The starting design is a nanobody directed at a DUF3768 domain-containing protein from Alphaproteobacteria.

Target: METQGRADPQARIRQLNDQFRKLGIGNGSTMITPGIMEKGHVFMMAALLAVRTFNDFTNGNDPYGEHDFGAFTMGGERLFFKLDYYDHSLQAHSPNAADAAVTHRVLTIMLASEY

Starting nanobody: QVQLVESGGGPVEAGGSLRLSCAASGRYIEDYLLAWFRQAPGKEREFLSVLGWSGGSSSIADSVKGRFTMSRDPAKITVYLQMNGLKPEDTAVYYCAARYPGGSRYLYDPEYYYDWGQGTQVTVSS

Backbone model:
């Protein structure tokens, strides 16, 4: 997955994903699923923090380098987060996930069992 | 990474049916999406179907819609491809493949599946 020094759409997608996930920067929404909410406010806040600080990306779990998916165990539960890229209407995929001007990012935090 | 072993291939008459199995194992196997692909001689790998373990998203290629069905058995950590109404053009090596859910816009692209089984041959005679 090495780049050749030209524009690298996956590196830019990763940058935009990290900015939104970690800092809340950019056009996007965060969705918390019912399974997370039903565990209570303390669990939900811990899940949000765990997602913001997640950094366990490897070739095995992030082979495309986008940082758009992570899985981790917390409080005895297996959790996922996932980023999806939409156009501004939210009715179709983004025409270019590397272009923030045309992309709305949705970060979903969920139990693995809800996927 | 995961290990995948296909079985159930073989010769079959046109119009017949086969059920392929893919036994899966590995750490956190249930985080993965599992898919079926096939490769006819001289052709590129063709996406057929993908399924998650928790009853999430599924997809099936238009070319086999209505004839092929993918299913799972979580207790055996196994996925199946039920193939009905088989035609000579279905002759191919059939592969099971696995990937993480990220990069969802690439679900149909074989380059985005990291783990593959050895394949099982299906030969449909007229």
């Amino acid at each position: 997955m090495e780049t050749q020094g030209r524009a690298d759409p996956q590196a830019r997608i990763r940058q935009l994903n990290d900015q939104f996930r970690k800092l809340g920067i950019g056009n996007g929404s965060t969705m918390i699923t019912p399974g997370i909410m039903e565990k209570g406010h303390v669990f939900m806040m811990a899940a949000l923090l765990a997602v913001r600080t997640f950094n366990d990306f490897t070739n095995g779990n992030d082979p495309y380098g986008e940082h758009d998916f992570g899985a981790f165990t917390m409080g005895g539960e297996r959790l996922f987060f996932k980023l999806d890229y939409y156009d501004h209407s939210l009715q179709a995929h983004s025409p270019n996930a590397a272009d923030a001007a045309v992309t709305h990012r949705v970060l979903t935090i969920m139990l693995a069992s809800e996927y | 990474q995961v290990q995948l072993v296909e079985s159930g291939g073989g010769p079959v008459e046109a119009g017949g049916s086969l059920r392929l199995s893919c036994a899966a194992s590995g750490r956190y196997i249930e985080d993965y999406l599992l898919a079926w692909f096939r490769q006819a001689p001289g052709k590129e790998r063709e996406f057929l179907s993908v399924l998650g373990w928790s009853g999430g998203s599924s997809s099936i290629a238009d070319s086999v819609k209505g004839r092929f069905t993918m299913s799972r058995d979580p207790a055996k950590i196994t996925v199946y491809l039920q193939m009905n109404g088989l035609k000579p053009e279905d002759t191919a090596v059939y592969y099971c493949a696995a990937r993480y859910p990220g990069g969802s816009r690439y679900l149909y692209d074989p380059e985005y599946y990291y783990d593959w089984g050895q394949g099982t041959q299906v030969t449909v005679s007229s």

Every structure here is modelled, and every verdict on binding is a prediction rather than a measurement. Residues are numbered sequentially along each chain, not by an antibody scheme.

In the nanobody's CDR1, Tyr28 rests against target Arg78 and Asp31 forms a salt bridge with it. CDR2 meets the target's C-terminal end at Ser113 and Tyr115. CDR3 lays Tyr100 and Pro101 over target Phe69, sets Tyr112 against target Tyr64, and pairs Arg105 with target Glu66. Each candidate mutates the incumbent, the best nanobody so far.

Problem: Would G103K be considered an affinity-maturing mutation?

Solution: No, predicted affinity stays flat, and the incumbent stands. Gly103 in CDR3 hydrogen-bonds through its backbone to target Asp68. Lysine instead lies against target Tyr64 and forms a salt bridge with Glu66. The pose shifts and binder Arg105 loses its own bridge to Glu66, so one charge pair may simply replace another.

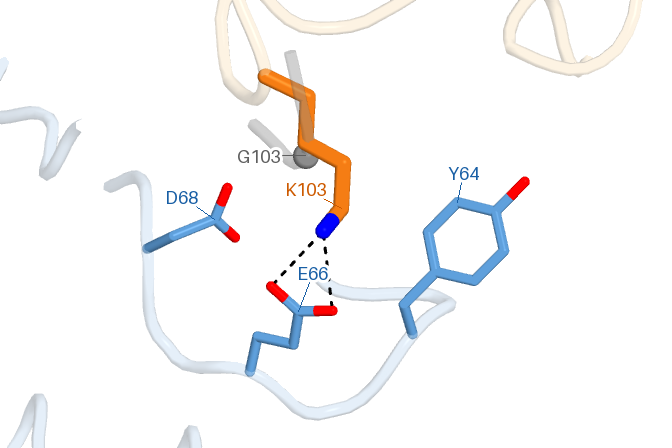
G103K near target Tyr64, Glu66 and Asp68, with the old side chain gray, the new one orange and target residues blue. The close-ups each come from a single predicted structure, whose polar contacts are dashed; the text goes by what most predictions agree on, which may be fewer bonds.

Problem: Is the W53Q/G56R variant predicted to bind less well than the incumbent?

Solution: No, better binding is expected, and both CDR2 mutations are kept. Trp53 has no stable contact, whereas Gln53 touches target Ser113 and hydrogen-bonds to its backbone. Position 56 trades a backbone bond with target Tyr115 for one to the backbone of Glu114, while binder Ser54 picks up a bond to Tyr115. Polar side chains plausibly suit this exposed backbone, though neither mutation can take sole credit.

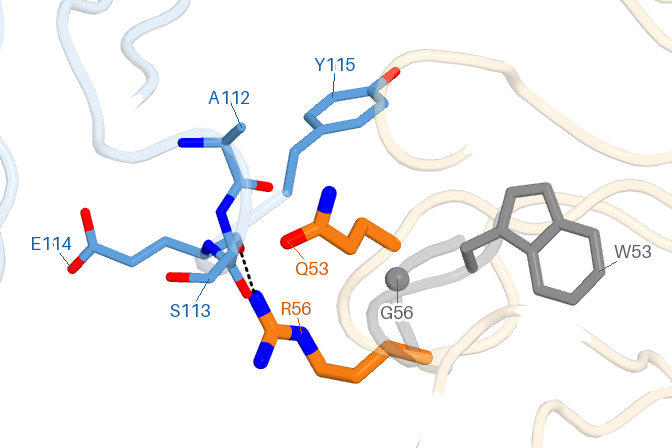
W53Q/G56R beside target Ala112, Ser113, Glu114 and Tyr115.

Problem: How does G52R affect recognition of the target?

Solution: Predicted recognition improves, giving a new incumbent. Gly52 only grazes target Tyr115, but arginine packs against it, probably because its long side chain spans a gap that glycine leaves open. Binder Gln53 also reaches target Phe80, and Ser104 gains a hydrogen bond to target Asp84.

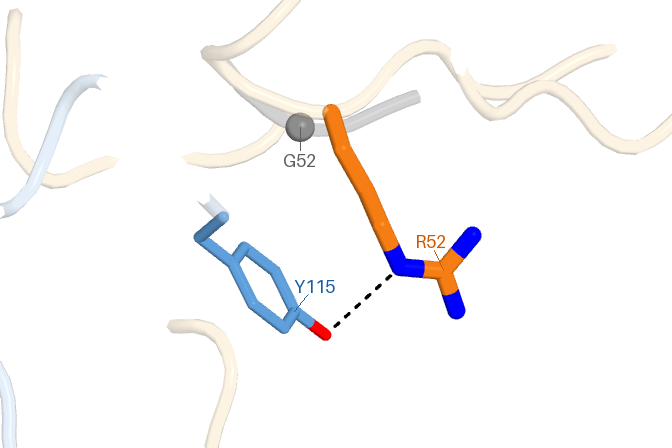
G52R beside target Tyr115.

Problem: If the incumbent acquires R52G/Y100F, which way does binding move?

Solution: Downward, the model predicts, so the candidate is dropped. In CDR3, Phe100 keeps the tyrosine's contacts with target Gly60, Asn61 and Phe69, while Gly52 gives up the packing against target Tyr115. Losing the arginine is the likelier cause, given its benefit alone, but the missing hydroxyl could also matter.

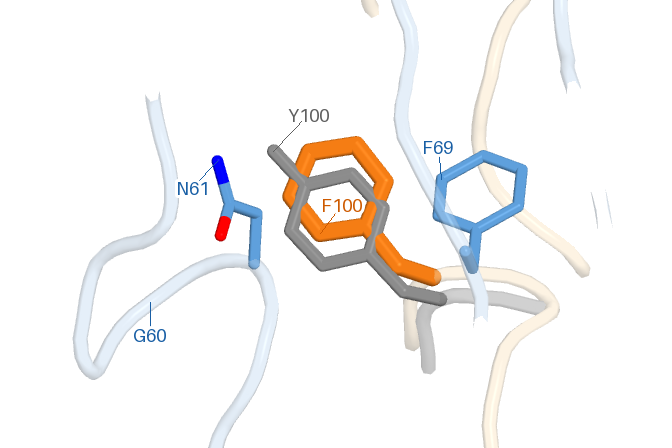
Y100F among target Gly60, Asn61 and Phe69.

Problem: Would R52G/Q53W mature affinity?

Solution: No, it erodes predicted affinity and is set aside. Arg52 loses its hold on target Tyr115, and Gln53 loses both its contact with target Phe80 and its backbone bond to Tyr115. Neither replacement engages the target steadily, which suggests that bulk at position 53 cannot stand in for well-placed contacts.

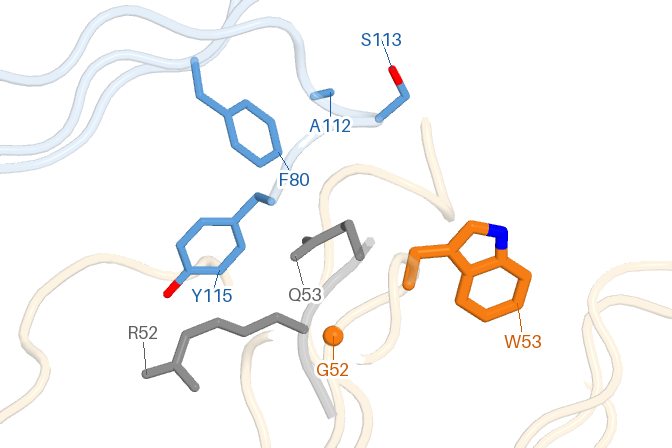
R52G/Q53W near target Phe80, Ala112, Ser113 and Tyr115.

Problem: Should one expect weaker binding from R105S?

Solution: No, comparable binding is expected, and the incumbent keeps Arg105. Serine forfeits the salt bridge to target Glu66, while binder Tyr114 gains a hydrogen bond to target Tyr64. Either that bond compensates or the bridge is worth little, as is common for charge pairs exposed to water.

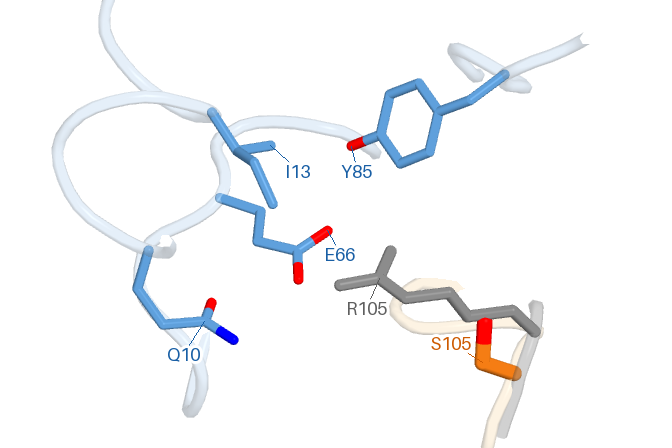
R105S with target Gln10, Ile13, Glu66 and Tyr85.

Problem: What does E30R/D31P do to recognition?

Solution: Predicted recognition suffers greatly, and the candidate is rejected. In the incumbent's CDR1, Glu30 merely brushes target Phe80, while Asp31 leans on that ring and pairs with target Arg78. The candidate cannot be placed reliably on the target, so its contacts are unknown. Removing two acids and adding a positive charge near Arg78 could be unfavorable, and proline may distort the loop, but these effects cannot be separated.

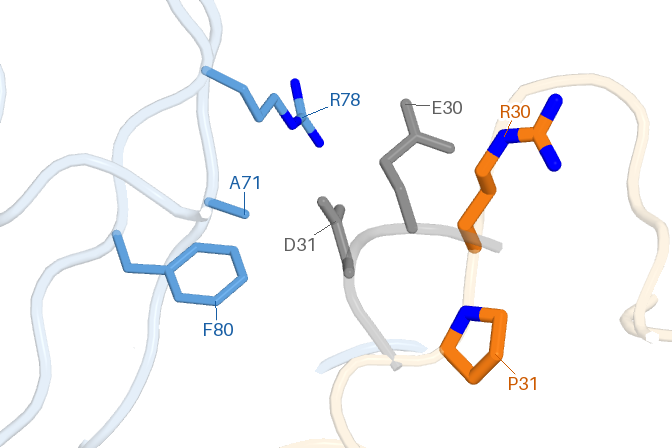
E30R/D31P laid onto the earlier design's pose, with target Ala71, Arg78 and Phe80.

Problem: Suppose the incumbent takes on L33M. Where does binding go?

Solution: Upward, by prediction, and Met33 is carried forward. Both side chains contact target Tyr115 from CDR1, but flexible, unbranched methionine may fit the ring better. The interface also rearranges: binder Pro101 reaches target Phe80 and Tyr106 engages target Gln10 and Tyr64, while Gln53 and Ser54 in CDR2 shed contacts. The gain may thus be partly indirect.

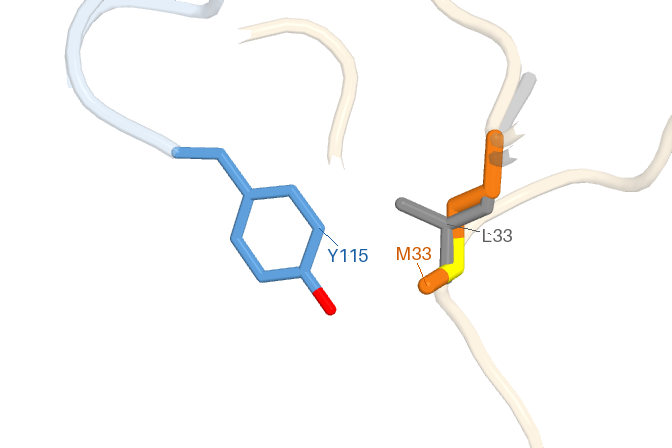
L33M beside target Tyr115.

Problem: Does Y106M/Y112N count as affinity maturation?

Solution: No, computed affinity falls, and both CDR3 tyrosines stay. Tyr106 hydrogen-bonds to target Gln10 and Glu66 and lies against Tyr64, whereas methionine finds no lasting partner. Asn112 hydrogen-bonds to target Tyr64 but lacks the old ring's packing against Pro63 and Tyr64. This patch seems to reward aromatic surface, although the cost of each mutation is unresolved.

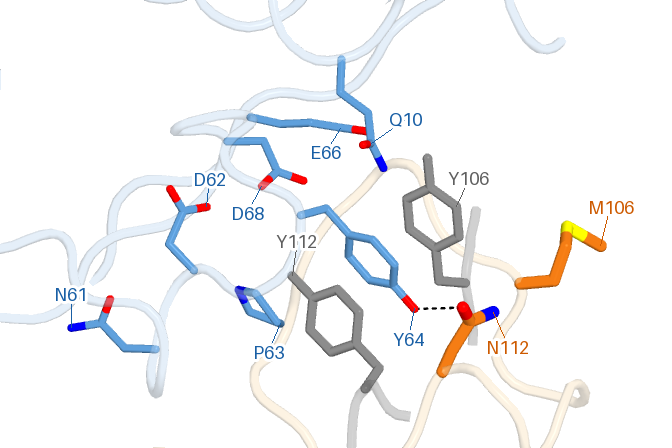
Y106M/Y112N with target residues including Gln10, Pro63, Tyr64 and Glu66.

Problem: Would one expect a loss of binding with R56G/Y114K?

Solution: No, stronger binding is predicted, and this candidate becomes the incumbent. Gly56 gives up the arginine's bond to the backbone of target Glu114. In CDR3, the binder's own Tyr114 touches target Asn59 and Gly60, while Lys114 lies along Gly60 and Pro63. A positive charge may suit this generally acidic loop, but no new salt bridge appears, and this comparison alone cannot divide the credit.

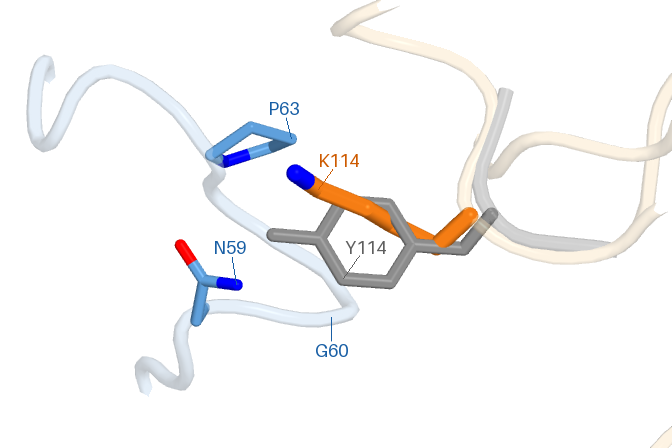
Y114K beside target Asn59, Gly60 and Pro63.

Problem: How well does the nanobody recognise the target after G55W?

Solution: Modelled recognition looks essentially the same, so Gly55 remains. Where glycine has no regular contact, tryptophan covers target Glu114 and Tyr115 and hydrogen-bonds to their backbone. Binder Ser54 switches its bond from target Tyr115 to Ala112. The added contacts bring no evident benefit, for reasons they do not reveal.

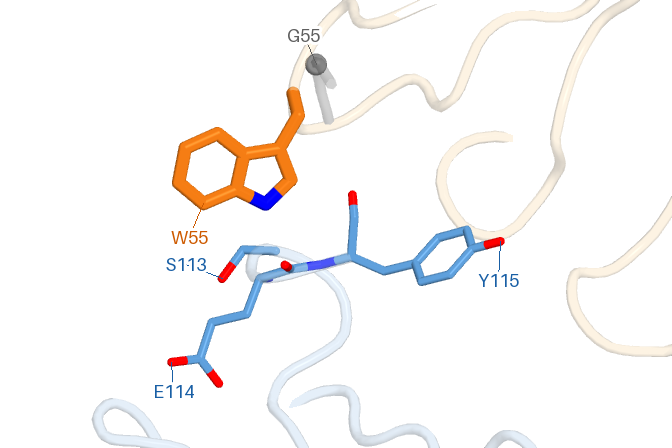
G55W near target Ser113, Glu114 and Tyr115.

Problem: Given S54M/Y112H, in which direction would binding move?

Solution: Sharply downward in the prediction, and the incumbent holds. Met54 replaces serine's hydrogen bond to the target Tyr115 backbone with packing against Ala112 and Ser113. Binder His112 contacts target Tyr64 and adds a backbone hydrogen bond, but loses Pro63. CDR3 also drops its bonds to target Lys82 and, from Tyr106, to Glu66. Either mutation, or both, could be responsible.

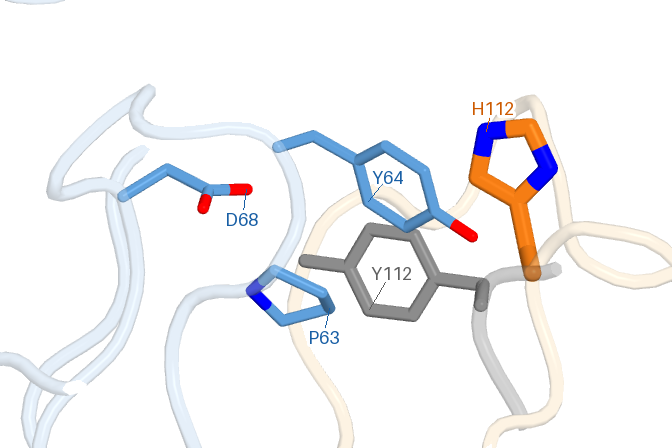
Y112H with target Pro63, Tyr64 and Asp68.

Problem: Is R105L/Y112I an affinity-maturing change?

Solution: No, it severely erodes predicted affinity and is discarded. Leu105 loses the salt bridge and only skims target Ile13 and Glu66. Ile112 retains target Tyr64 but misses Pro63. Since serine is tolerated at position 105, suspicion falls on the loss of Tyr112, although a nonpolar leucine beside an acid may carry its own cost.

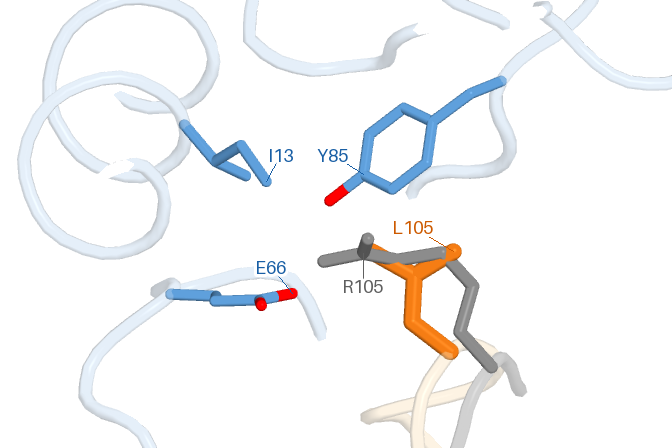
R105L near target Ile13, Glu66 and Tyr85.

Problem: Would K114Y be expected to bind less well than the incumbent?

Solution: Yes, much weaker binding is expected, so Lys114 stays. This single reversal isolates the lysine's value. Tyrosine still touches target Gly60 and Pro63 and even adds Asn59, so lost contacts do not explain the drop. Longer-range attraction between lysine and the acidic loop is one possibility.

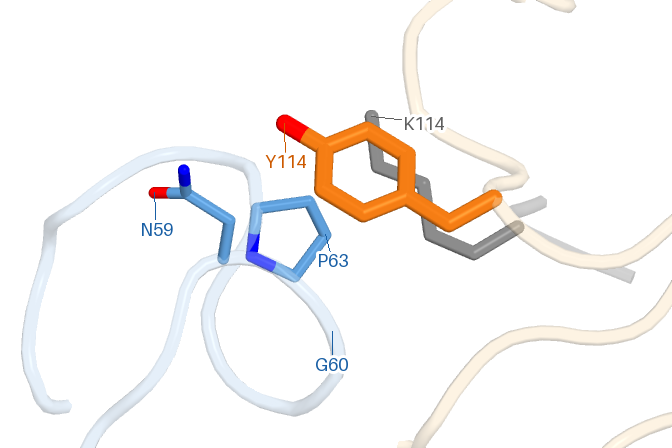
K114Y beside target Asn59, Gly60 and Pro63.

Problem: What effect does E111D have on recognition?

Solution: Predicted recognition is about the same, and Glu111 is retained. This CDR3 residue sits at the fringe of target Pro63 and Tyr64, and aspartate just grazes Tyr64. Shortening a peripheral side chain while preserving its charge probably disturbs little.

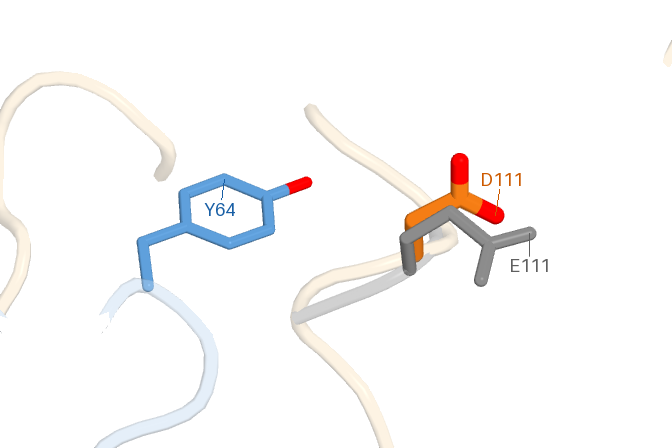
E111D near target Tyr64.

The best design overall carries L33M/G52R/W53Q/Y114K, with position 56 back at glycine. It is predicted to bind far better than the start, through a confidently modelled interface.

Final nanobody: QVQLVESGGGPVEAGGSLRLSCAASGRYIEDYMLAWFRQAPGKEREFLSVLRQSGGSSSIADSVKGRFTMSRDPAKITVYLQMNGLKPEDTAVYYCAARYPGGSRYLYDPEYYKDWGQGTQVTVSS

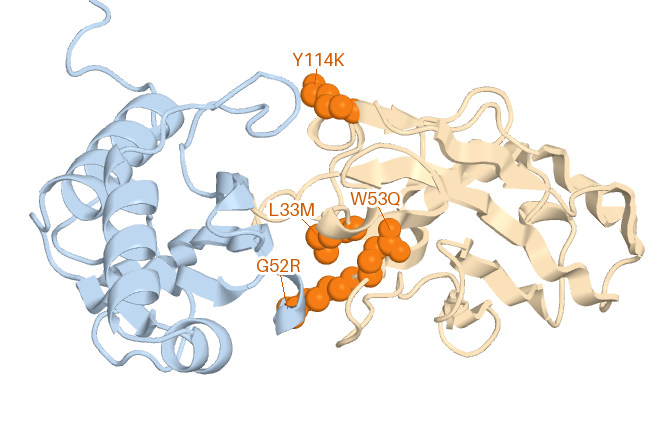
The final complex, with the target pale blue, the binder pale orange and side chains that differ from the start as orange spheres.

The predictions favor a binder that holds three regions of this target. Around target Tyr115, they favor long, flexible side chains at binder Met33 and Arg52, with Ser54 hydrogen-bonding to the backbone. Gln53 accompanies them, though it has no steady final contact and is never tested alone. At target Arg78 and Phe80, they favor keeping CDR1's acidic Asp31. Along the target loop from Asn59 to Asp68, they favor a positive Lys114 and, on the evidence of paired mutations, aromatic Tyr106 and Tyr112, while Tyr100 and Pro101 cover neighboring target Phe69.

The changes to avoid are glycine at binder position 52, tyrosine at 114, arginine and proline together at 30 and 31, and probably smaller replacements for Tyr112, since each such candidate loses target Pro63 and is predicted to bind worse. Extra contacts at positions 55 and 103 bring no predicted gain, so a busier interface is not necessarily a better one.